The starting design is an antibody Fv that lies along a helix of its target, a DUF2922 domain-containing protein from the Terrabacteria group. All structures and outcomes here are computed predictions, untested by experiment.

Starting design: VH: EVQLVESGGGLVQPGGSLRLSCAASGFDLDSYLMHWVRQAPGKGLEWVASIFDYVSLISYADSVKGRFTISADTSKNTAYLQMNSLRAEDTAVYYCARSFFEPSSPNKLVSYFDYWGQGTLVTVSS VL: DIQMTQSPSSLSASVGDRVTITCRASQSTDNDVAWYQQKPGKAPKLLIYSDNILQSGVPSRFSGSRSGTDFTLTISSLQPEDFATYYCQQHGSSGLTYTFGQGTKVEIK

Target: MAKVLQLQFATQLDKTATLSIENPKEPIDPLVVKQAMTAIIQSNVFNSTSGALTGIKGAHVIDRSVTPIPIN

Folding the sequences together gives this model.
């Protein structure tokens, strides 16, 4: 699997909601990420089990690799 | 230099379709909110649709929901407006615009249209 | 949804006059207002954002202010190039939506 950009948000009930973007455009610009997260909050189109998104908590890139082990 | 160039306008019958294009240069389209704003002859400005392609965030005015589709092709640095089921009241000059975000309070952005194209005319006439 | 009502819809003025245009929001919000100038046959041009911040290249005779739900554009001494139509704009009440005032045409007296 390629990289996953995780966007972490505060919610109305003071919990964390995470939205994931698979194969994010590189290079990942922190300013664009912050603007995107704020636009997601302002759009008010996403609901979580703990209410609407109310703030930014953080963003992370998960980069996984798989190395096959030759067993023959 | 930032430029926006609209194309695809023309004369169309009611119920017809057109696709507008907005070619952007001087910036990466997917890093900004992109918009379509229209102006009927002799009338004011009306926001139509917006896209933030980076996160696939799309918004439409109520007057066009279900008939218009905004999209972007970041490889061509171009935004599109697919207009279906056109009506006489859709007759307007259609502007493509870019906005920047300005924080107005914590966790709130307001966007302001800092660059506009020169517009493309769509005439819907029987 | 938030409605923006501009007044007056048109006005006549002479070069050198002080011109005031008002935009009123239909409900109280924390959203700031932008102002645009449009000349015939041209695209709109951003003048002021965040209620009172001048866009780069805009003359200092333009100013903006806010009092509650009333937003004001002032031209302190009208110049020949200022005869145009002016629009206010605010972010909508929900989502990523936008509302323009209906416009104020400034004409030569």
């Amino acid at each position: 699997m390629a990289k996953v950009l995780q966007l972490q948000f505060a919610t109305q009930l003071d919990k964390t909601a995470t939205l994931s973007i698979e194969n994010p455009k590189e290079p990942i610009d922190p300013l664009v990420v912050k603007q995107a997260m704020t636009a997601i909050i302002q759009s008010n189109v996403f609901n979580s089990t703990s209410g609407a998104l109310t703030g930014i908590k953080g963003a992370h890139v998960i980069d996984r690799s798989v190395t096959p082990i030759p067993i023959n | 230099e930032v430029q926006l160039v609209e194309s695809g306008g023309g004369l169309v019958q009611p119920g017809g379709s057109l696709r507008l294009s907005c070619a952007a240069s001087g910036f990466d389209l997917d890093s900004y909110l992109m918009h379509w704003v229209r102006q009927a002859p002799g009338k004011g400005l009306e926001w139509v649709a917006s896209i933030f392609d980076y996160v696939s965030l799309i918004s439409y005015a109520d007057s066009v929901k279900g008939r218009f589709t905004i999209s972007a092709d970041t490889s061509k640095n171009t935004a599109y407006l697919q207009m279906n089921s056109l009506r006489a009241e859709d007759t307007a000059v259609y502007y493509c615009a870019r906005s920047f975000f300005e924080p107005s309070s914590p966790n709130k952005l307001v966007s302001y249209f800092d660059y506009w194209g020169q517009g493309t005319l769509v005439t819907v006439s029987s | 949804d938030i409605q923006m009502t501009q007044s007056p819809s048109s006005l006549s003025a002479s070069v050198g006059d002080r011109v005031t245009i008002t935009c009123r929001a239909s409900q109280s919000t924390d959203n700031d207002v932008a102002w645009y100038q449009q000349k015939p046959g041209k695209a709109p041009k951003l003048l002021i954002y965040s209620d009172n911040i001048l866009q780069s290249g805009v003359p200092s005779r333009f100013s903006g202010s806010r009092s509650g739900t009333d937003f004001t554009l002032t031209i302190s001494s009208l110049q020949p190039e200022d005869f145009a139509t002016y629009y206010c704009q605010q972010h909508g009440s929900s989502g990523l939506t936008y509302t323009f005032g209906q416009g104020t045409k400034v004409e030569i007296k």

Numbering runs sequentially along each chain. Binder residues carry VH or VL, and all others are the target's. VH Phe52, VH Tyr54, VH Val55 and VH Leu57 cover the helix from Val32 to Ser43. VH Phe101 and VH Leu109 meet its middle, VL His91 and VL Leu96 meet Gln42 and Ser43, and VH Asp30 pairs with Lys25. The start is the current lead until a trial beats it.

## Trial 1

Q: Only gains are kept. Do VH Phe101 to Leu and VH Asn107 to Thr qualify?

A: No, predicted binding is about flat. The ring's packing against Gln35 and Ala39 and the hydrogen bond to Thr54's backbone give way to glancing contacts, apparently at little net cost.

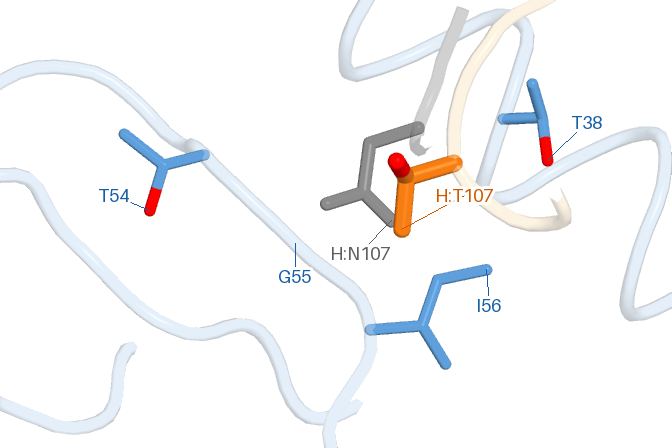
VH Asn107 to Thr near Thr38 and Thr54, with the old side chain gray, the new orange and target residues blue. Here and below, any dashes link polar atoms that lie close in one sampled model; the description keeps to bonds found in a majority of the models.

## Trial 2

Q: Is VH Leu57 to Arg likely to gain or lose affinity?

A: Likely to lose. Leucine nestles against Ala39, Ile40, Ser43 and Phe46, while the variant cannot be placed reliably. This largely nonpolar patch probably suits a charge poorly.

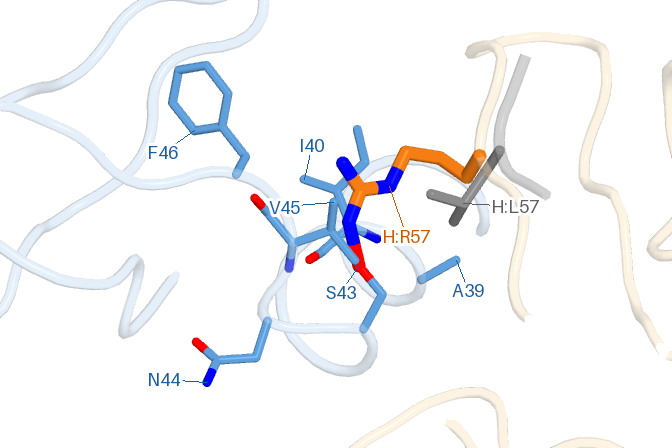
VH Leu57 to Arg beside Ala39, Ile40, Ser43 and Phe46.

## Trial 3

Q: What is the predicted effect of VH Phe101 to Lys, VL Asn31 to Ser, VL His91 to Ser and VL Leu96 to Phe?

A: Negative. The pose becomes uncertain. Side chains touching Gln35, Ala39, Gln42 and Ser43 change together, so no one edit can be blamed.

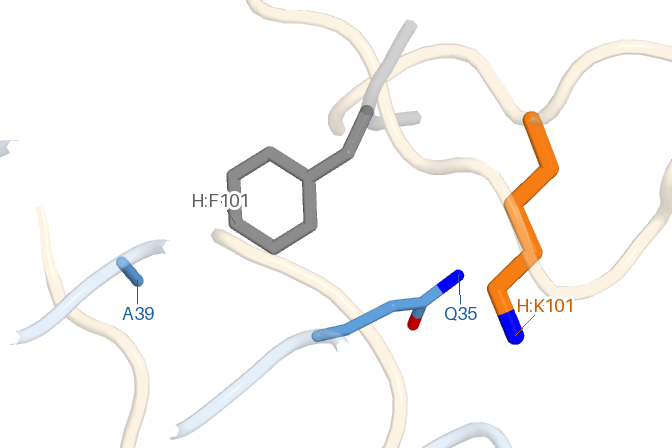
VH Phe101 to Lys, overlaid on the earlier pose, by Gln35 and Ala39.

## Trial 4

Q: Does VH Leu57 to Phe qualify as an improvement?

A: No, predicted binding falls, with no dependable pose. Phenylalanine is nonpolar too, so the patch by Ile40 and Phe46 seems to select for shape as well.

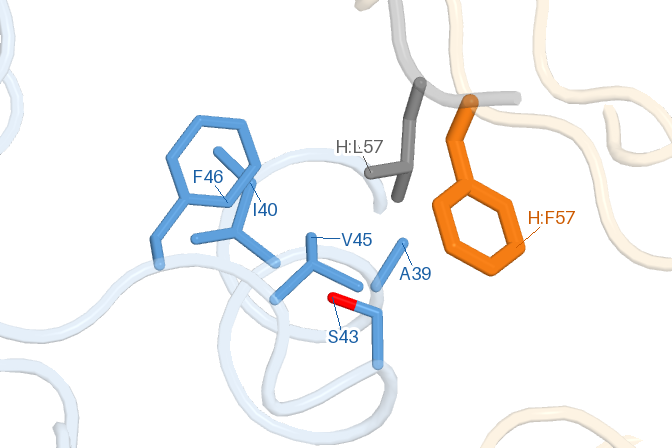
VH Leu57 to Phe beside Ile40, Val45 and Phe46.

## Trial 5

Q: Should affinity rise or fall with VH Asp30 to Lys, VH Ser31 to Asn, VH Phe52 to Tyr and VH Val55 to Phe?

A: It is expected to fall, and placement is unclear. Lysine replaces Lys25's salt-bridge partner with a like charge, and larger side chains may crowd Val32, Ala36 and Ile40.

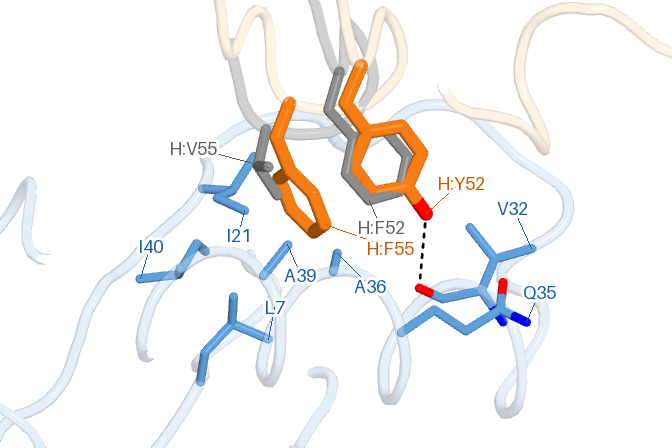
VH Val55 to Phe and VH Phe52 to Tyr near Ala36, Ala39 and Ile40.

## Trial 6

Q: What does VH Tyr54 to Thr do to predicted binding?

A: The effect is negative, leaving no trustworthy pose. Tyrosine covers Val32, Val33 and Ala36, and threonine is probably too short to do so.

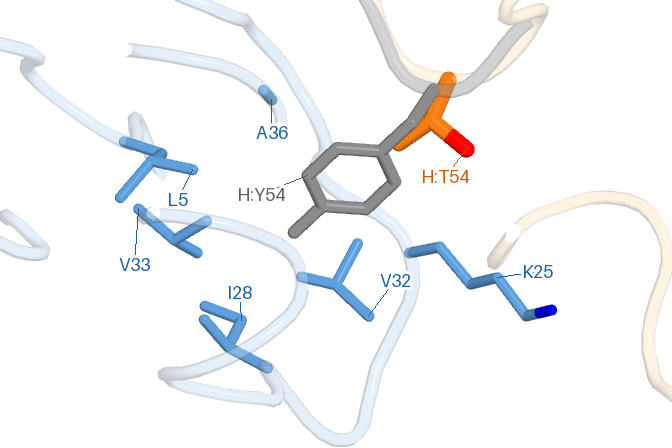
VH Tyr54 to Thr, overlaid on the earlier pose, by Val32, Val33 and Ala36.

## Trial 7

Q: Are VH Phe101 to Ser and VL Leu96 to His worth keeping?

A: No, predicted binding drops and the docking is unsettled. Both turn nonpolar side chains polar, plausibly weakening packing at Gln35, Ala39 and Ser43.

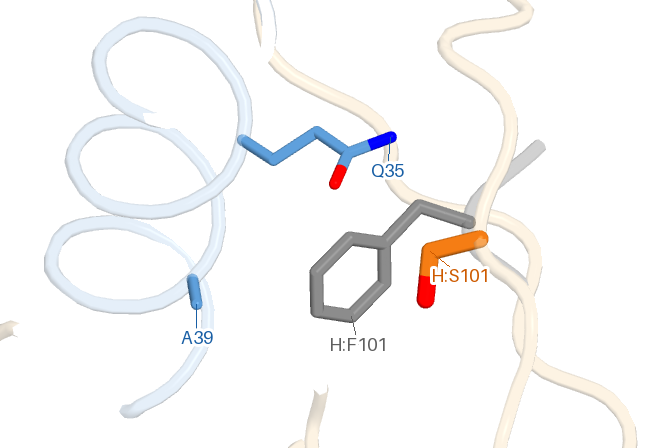
VH Phe101 to Ser by Gln35 and Ala39.

## Trial 8

Q: Are VH Leu109 to Tyr and VL Ser94 to Lys likely to gain or lose affinity?

A: Likely to gain, and this becomes the current lead. Tyrosine keeps leucine's Thr38 contact, reaches Lys34 and adds a backbone hydrogen bond to Gln42, while the lysine brushes Asn44. VH Phe101 shifts from Gln35 toward Thr38 and Gln42, and VH Asn107 loses its bond. Broader helix coverage may explain the gain.

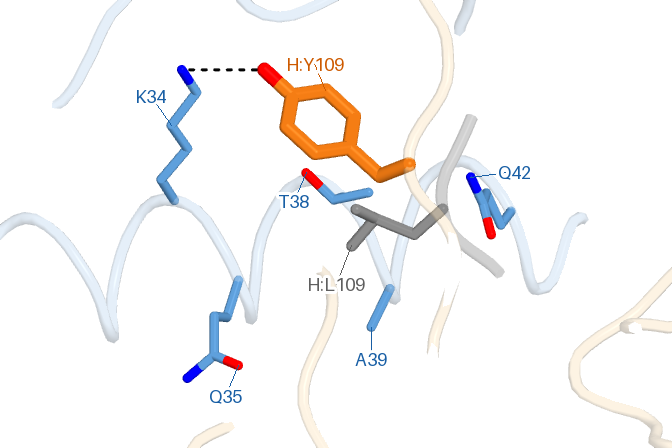
VH Leu109 to Tyr near Lys34, Thr38 and Gln42.

## Trial 9

Q: How do VH Leu57 to Glu and VH Phe100 to Leu affect modelled binding?

A: Negatively. No reliable pose emerges. A charge again faces the Ile40 patch, though losing the ring against Gln35 could also matter.

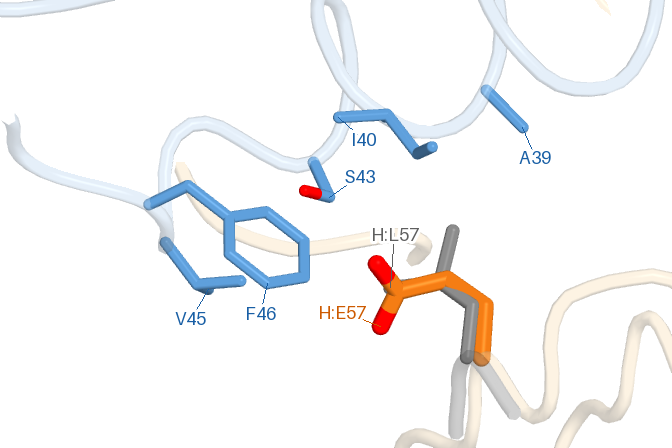
VH Leu57 to Glu beside Ala39, Ile40 and Phe46.

## Trial 10

Q: Do VH Leu57 to Met and VL Leu96 to Tyr make the cut?

A: No, predicted binding declines and the pose is in doubt. Both leucines touch Ser43, where flexible methionine or bulky tyrosine may fit less well.

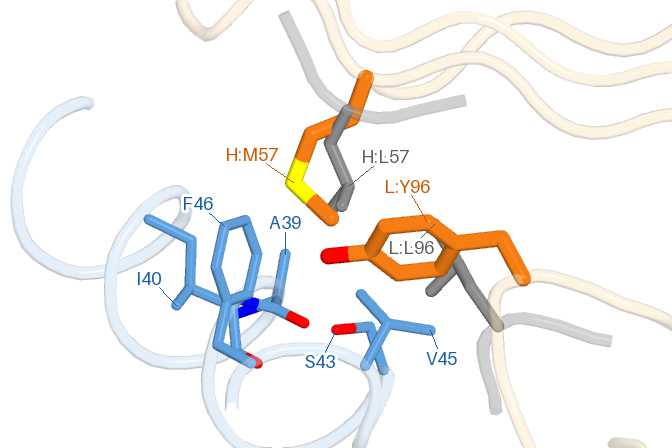
VH Leu57 to Met and VL Leu96 to Tyr around Ala39 and Ser43.

## Trial 11

Q: Which way should affinity move with VH Ser31 to Gly and VH Leu33 to Ala?

A: Up, in the prediction, so both join the current lead. Glycine gives up serine's Val32 packing and backbone bond to Gln35, and VH position 33 has no steady contact either way. Smaller residues may let the loops resettle: VH Pro103 reaches Lys34, VH Tyr109 meets Ile41 and VH Ser111 hydrogen-bonds to Gln42, although VL Leu96 loosens from Ser43.

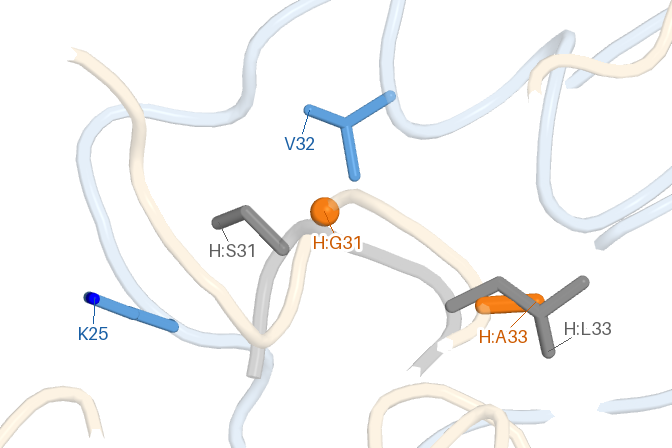
VH Ser31 to Gly and VH Leu33 to Ala, with Lys25 and Val32.

## Trial 12

Q: What is the predicted effect of VH Phe100 to Leu, VH Phe101 to Tyr, VH Glu102 to Asp and VH Tyr109 to Asp?

A: Negative. VH Tyr101 keeps the old ring's contacts, but VH Leu100 only grazes Gln35, and VH Asp109 trades Thr38 and Ile41 for Gln42. VH Ser111 loses its bond and VH Tyr54 leaves Ala36. Thinner packing is a plausible cause.

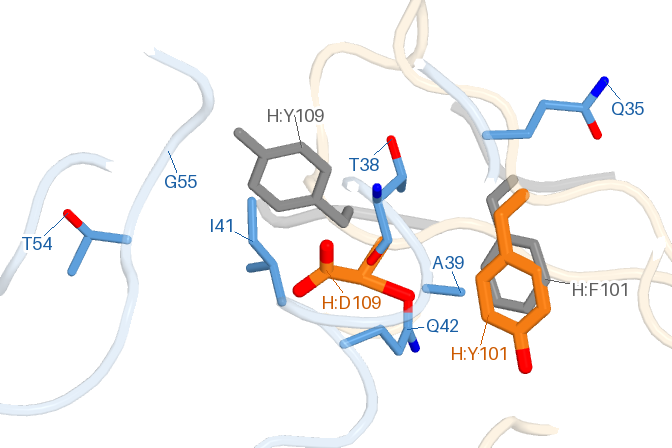
VH Phe101 to Tyr and VH Tyr109 to Asp near Gln35, Thr38 and Gln42.

## Trial 13

Q: Do VL Gly95 to Pro and VL Leu96 to Ile qualify?

A: No, predicted binding falls sharply, with no credible pose. The glycine forms a backbone-to-backbone hydrogen bond with Ser43, while the leucine touches only lightly. Proline lacks an amide hydrogen and restricts the backbone, so it may break that bond.

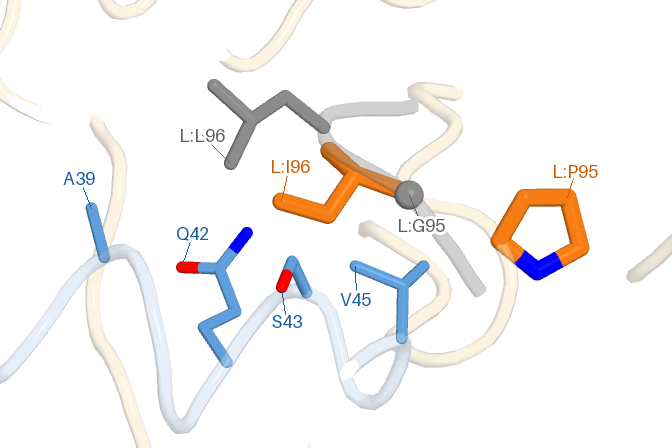
VL Gly95 to Pro and VL Leu96 to Ile, overlaid on the earlier pose, by Gln42 and Ser43.

## Trial 14

Q: Is VH Ser104 to Ile likely to gain or lose affinity?

A: Likely to gain, and it enters the current lead. Neither side chain steadily touches the target, so the effect seems indirect. VH Phe101 regains packing against Gln35, and VH Tyr109 picks up Gly55 and its backbone bond to Gln42.

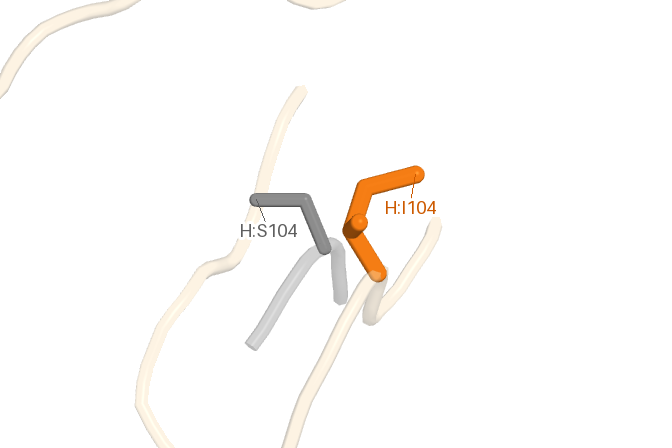
VH Ser104 to Ile, with no target residue close enough to draw.

## Trial 15

Q: How do VH Phe52 to Trp and VH Pro103 to Asp affect predicted binding?

A: Very negatively, and the pose is unresolved. Tryptophan may be too large where phenylalanine meets Gln35, Ala36 and Ala39. Replacing the proline beside Lys34 could also loosen the loop.

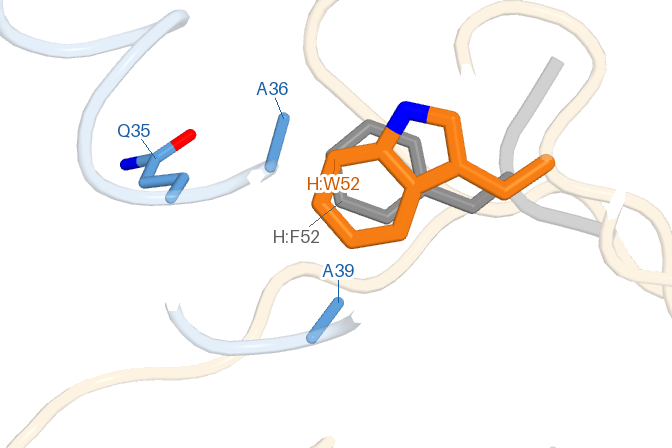
VH Phe52 to Trp by Gln35, Ala36 and Ala39.

## Trial 16

Q: Do VH Tyr32 to Glu, VH Pro106 to Val, VH Tyr109 to Trp and VH Ser111 to Glu earn a place?

A: No, predicted binding drops steeply, without a convincing pose. The edits put at risk packing against Gln35, Thr38 and Ile41 and hydrogen bonds to Gln42 and Ile56. Their separate costs are unknown.

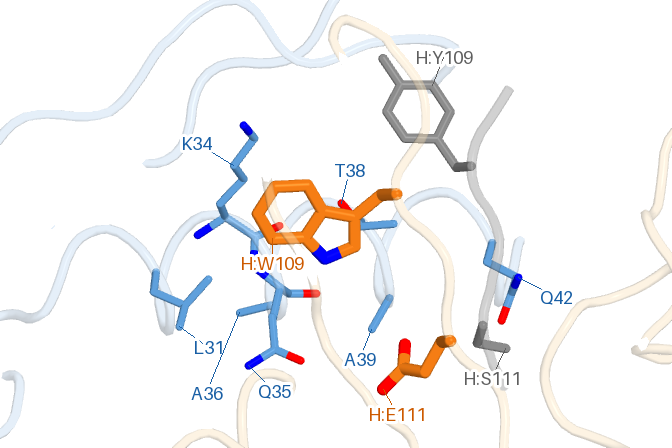
VH Tyr109 to Trp and VH Ser111 to Glu, overlaid on the earlier pose, near Thr38 and Gln42.

## Trial 17

Q: Should affinity rise or fall with VH Asp30 to Gln, VH Tyr54 to Met, VH Ser99 to Leu and VH Val110 to Thr?

A: It is expected to rise, and all are carried into the current lead. Glutamine stays against Lys25 while VH Asp28 takes over the salt bridge. Methionine keeps tyrosine's contacts with Ile21, Val32 and Ala36 but not Leu5, and the other edits touch little or nothing. VH Tyr32 gains Val32, but packing is lost elsewhere, so contacts do not clearly explain the gain.

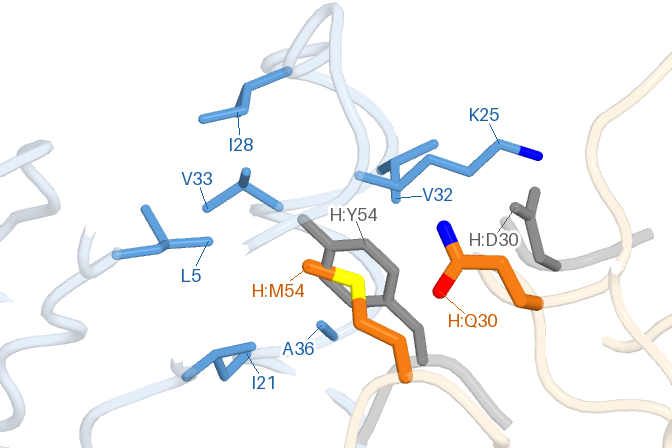
VH Tyr54 to Met and VH Asp30 to Gln near Ile21, Lys25 and Val32.

## Trial 18

Q: What is the predicted effect of VH Phe52 to Leu and VH Tyr109 to Val?

A: Neutral, so the current lead stands. Leucine keeps Ala36 but loses Gln35 and Ala39, and valine keeps Thr38 but loses Ile56. A new backbone bond between VH Gly31 and Ala36 may help compensate.

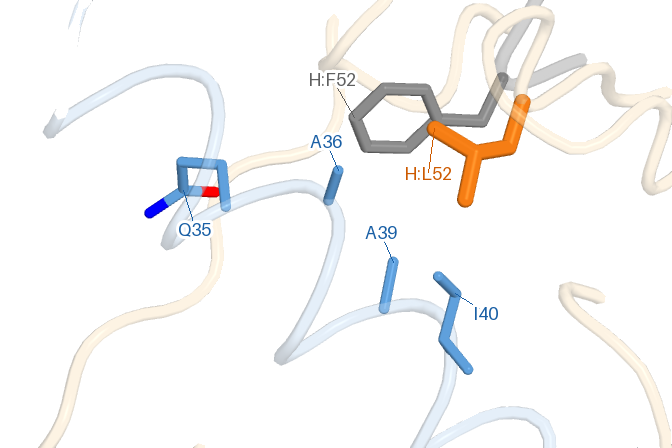
VH Phe52 to Leu by Gln35, Ala36 and Ala39.

## What this target wants

The best design comes from trial 17 and includes the edits of trials 8, 11 and 14. It is predicted to bind far better than the start, with a confidently modelled interface.

Final design: VH: EVQLVESGGGLVQPGGSLRLSCAASGFDLQGYAMHWVRQAPGKGLEWVASIFDMVSLISYADSVKGRFTISADTSKNTAYLQMNSLRAEDTAVYYCARLFFEPISPNKYTSYFDYWGQGTLVTVSS VL: DIQMTQSPSSLSASVGDRVTITCRASQSTDNDVAWYQQKPGKAPKLLIYSDNILQSGVPSRFSGSRSGTDFTLTISSLQPEDFATYYCQQHGSKGLTYTFGQGTKVEIK

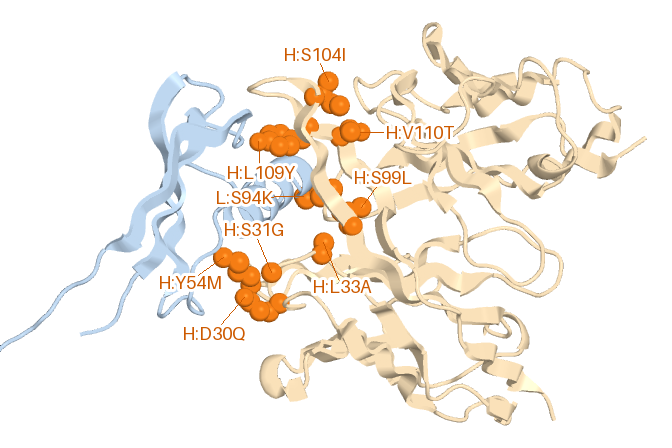
The final complex, with the target pale blue, the binder pale orange and changed side chains as orange spheres.

The predictions favor nonpolar cover along the helix: leucine at VH 57 by Ala39 and Phe46, a long side chain such as methionine or tyrosine at VH 54 over Val32 and Ala36, phenylalanine at VH 52 and VH 101, and tyrosine at VH 109 against Thr38. Smaller nonpolar residues at those last three positions are tolerated in paired edits.

Around this core, they favor an acidic partner for Lys25, hydrogen bonds to Gln42 from VH Ser111 and VL Tyr98, and VL Gly95 against Ser43's backbone. They argue against replacing VH Leu57 or putting a short polar residue at VH 54. Less certainly, since these edits come in groups, avoid larger rings at VH 52 or VH 109, charges at VH 101 or VH 109, and proline at VL 95.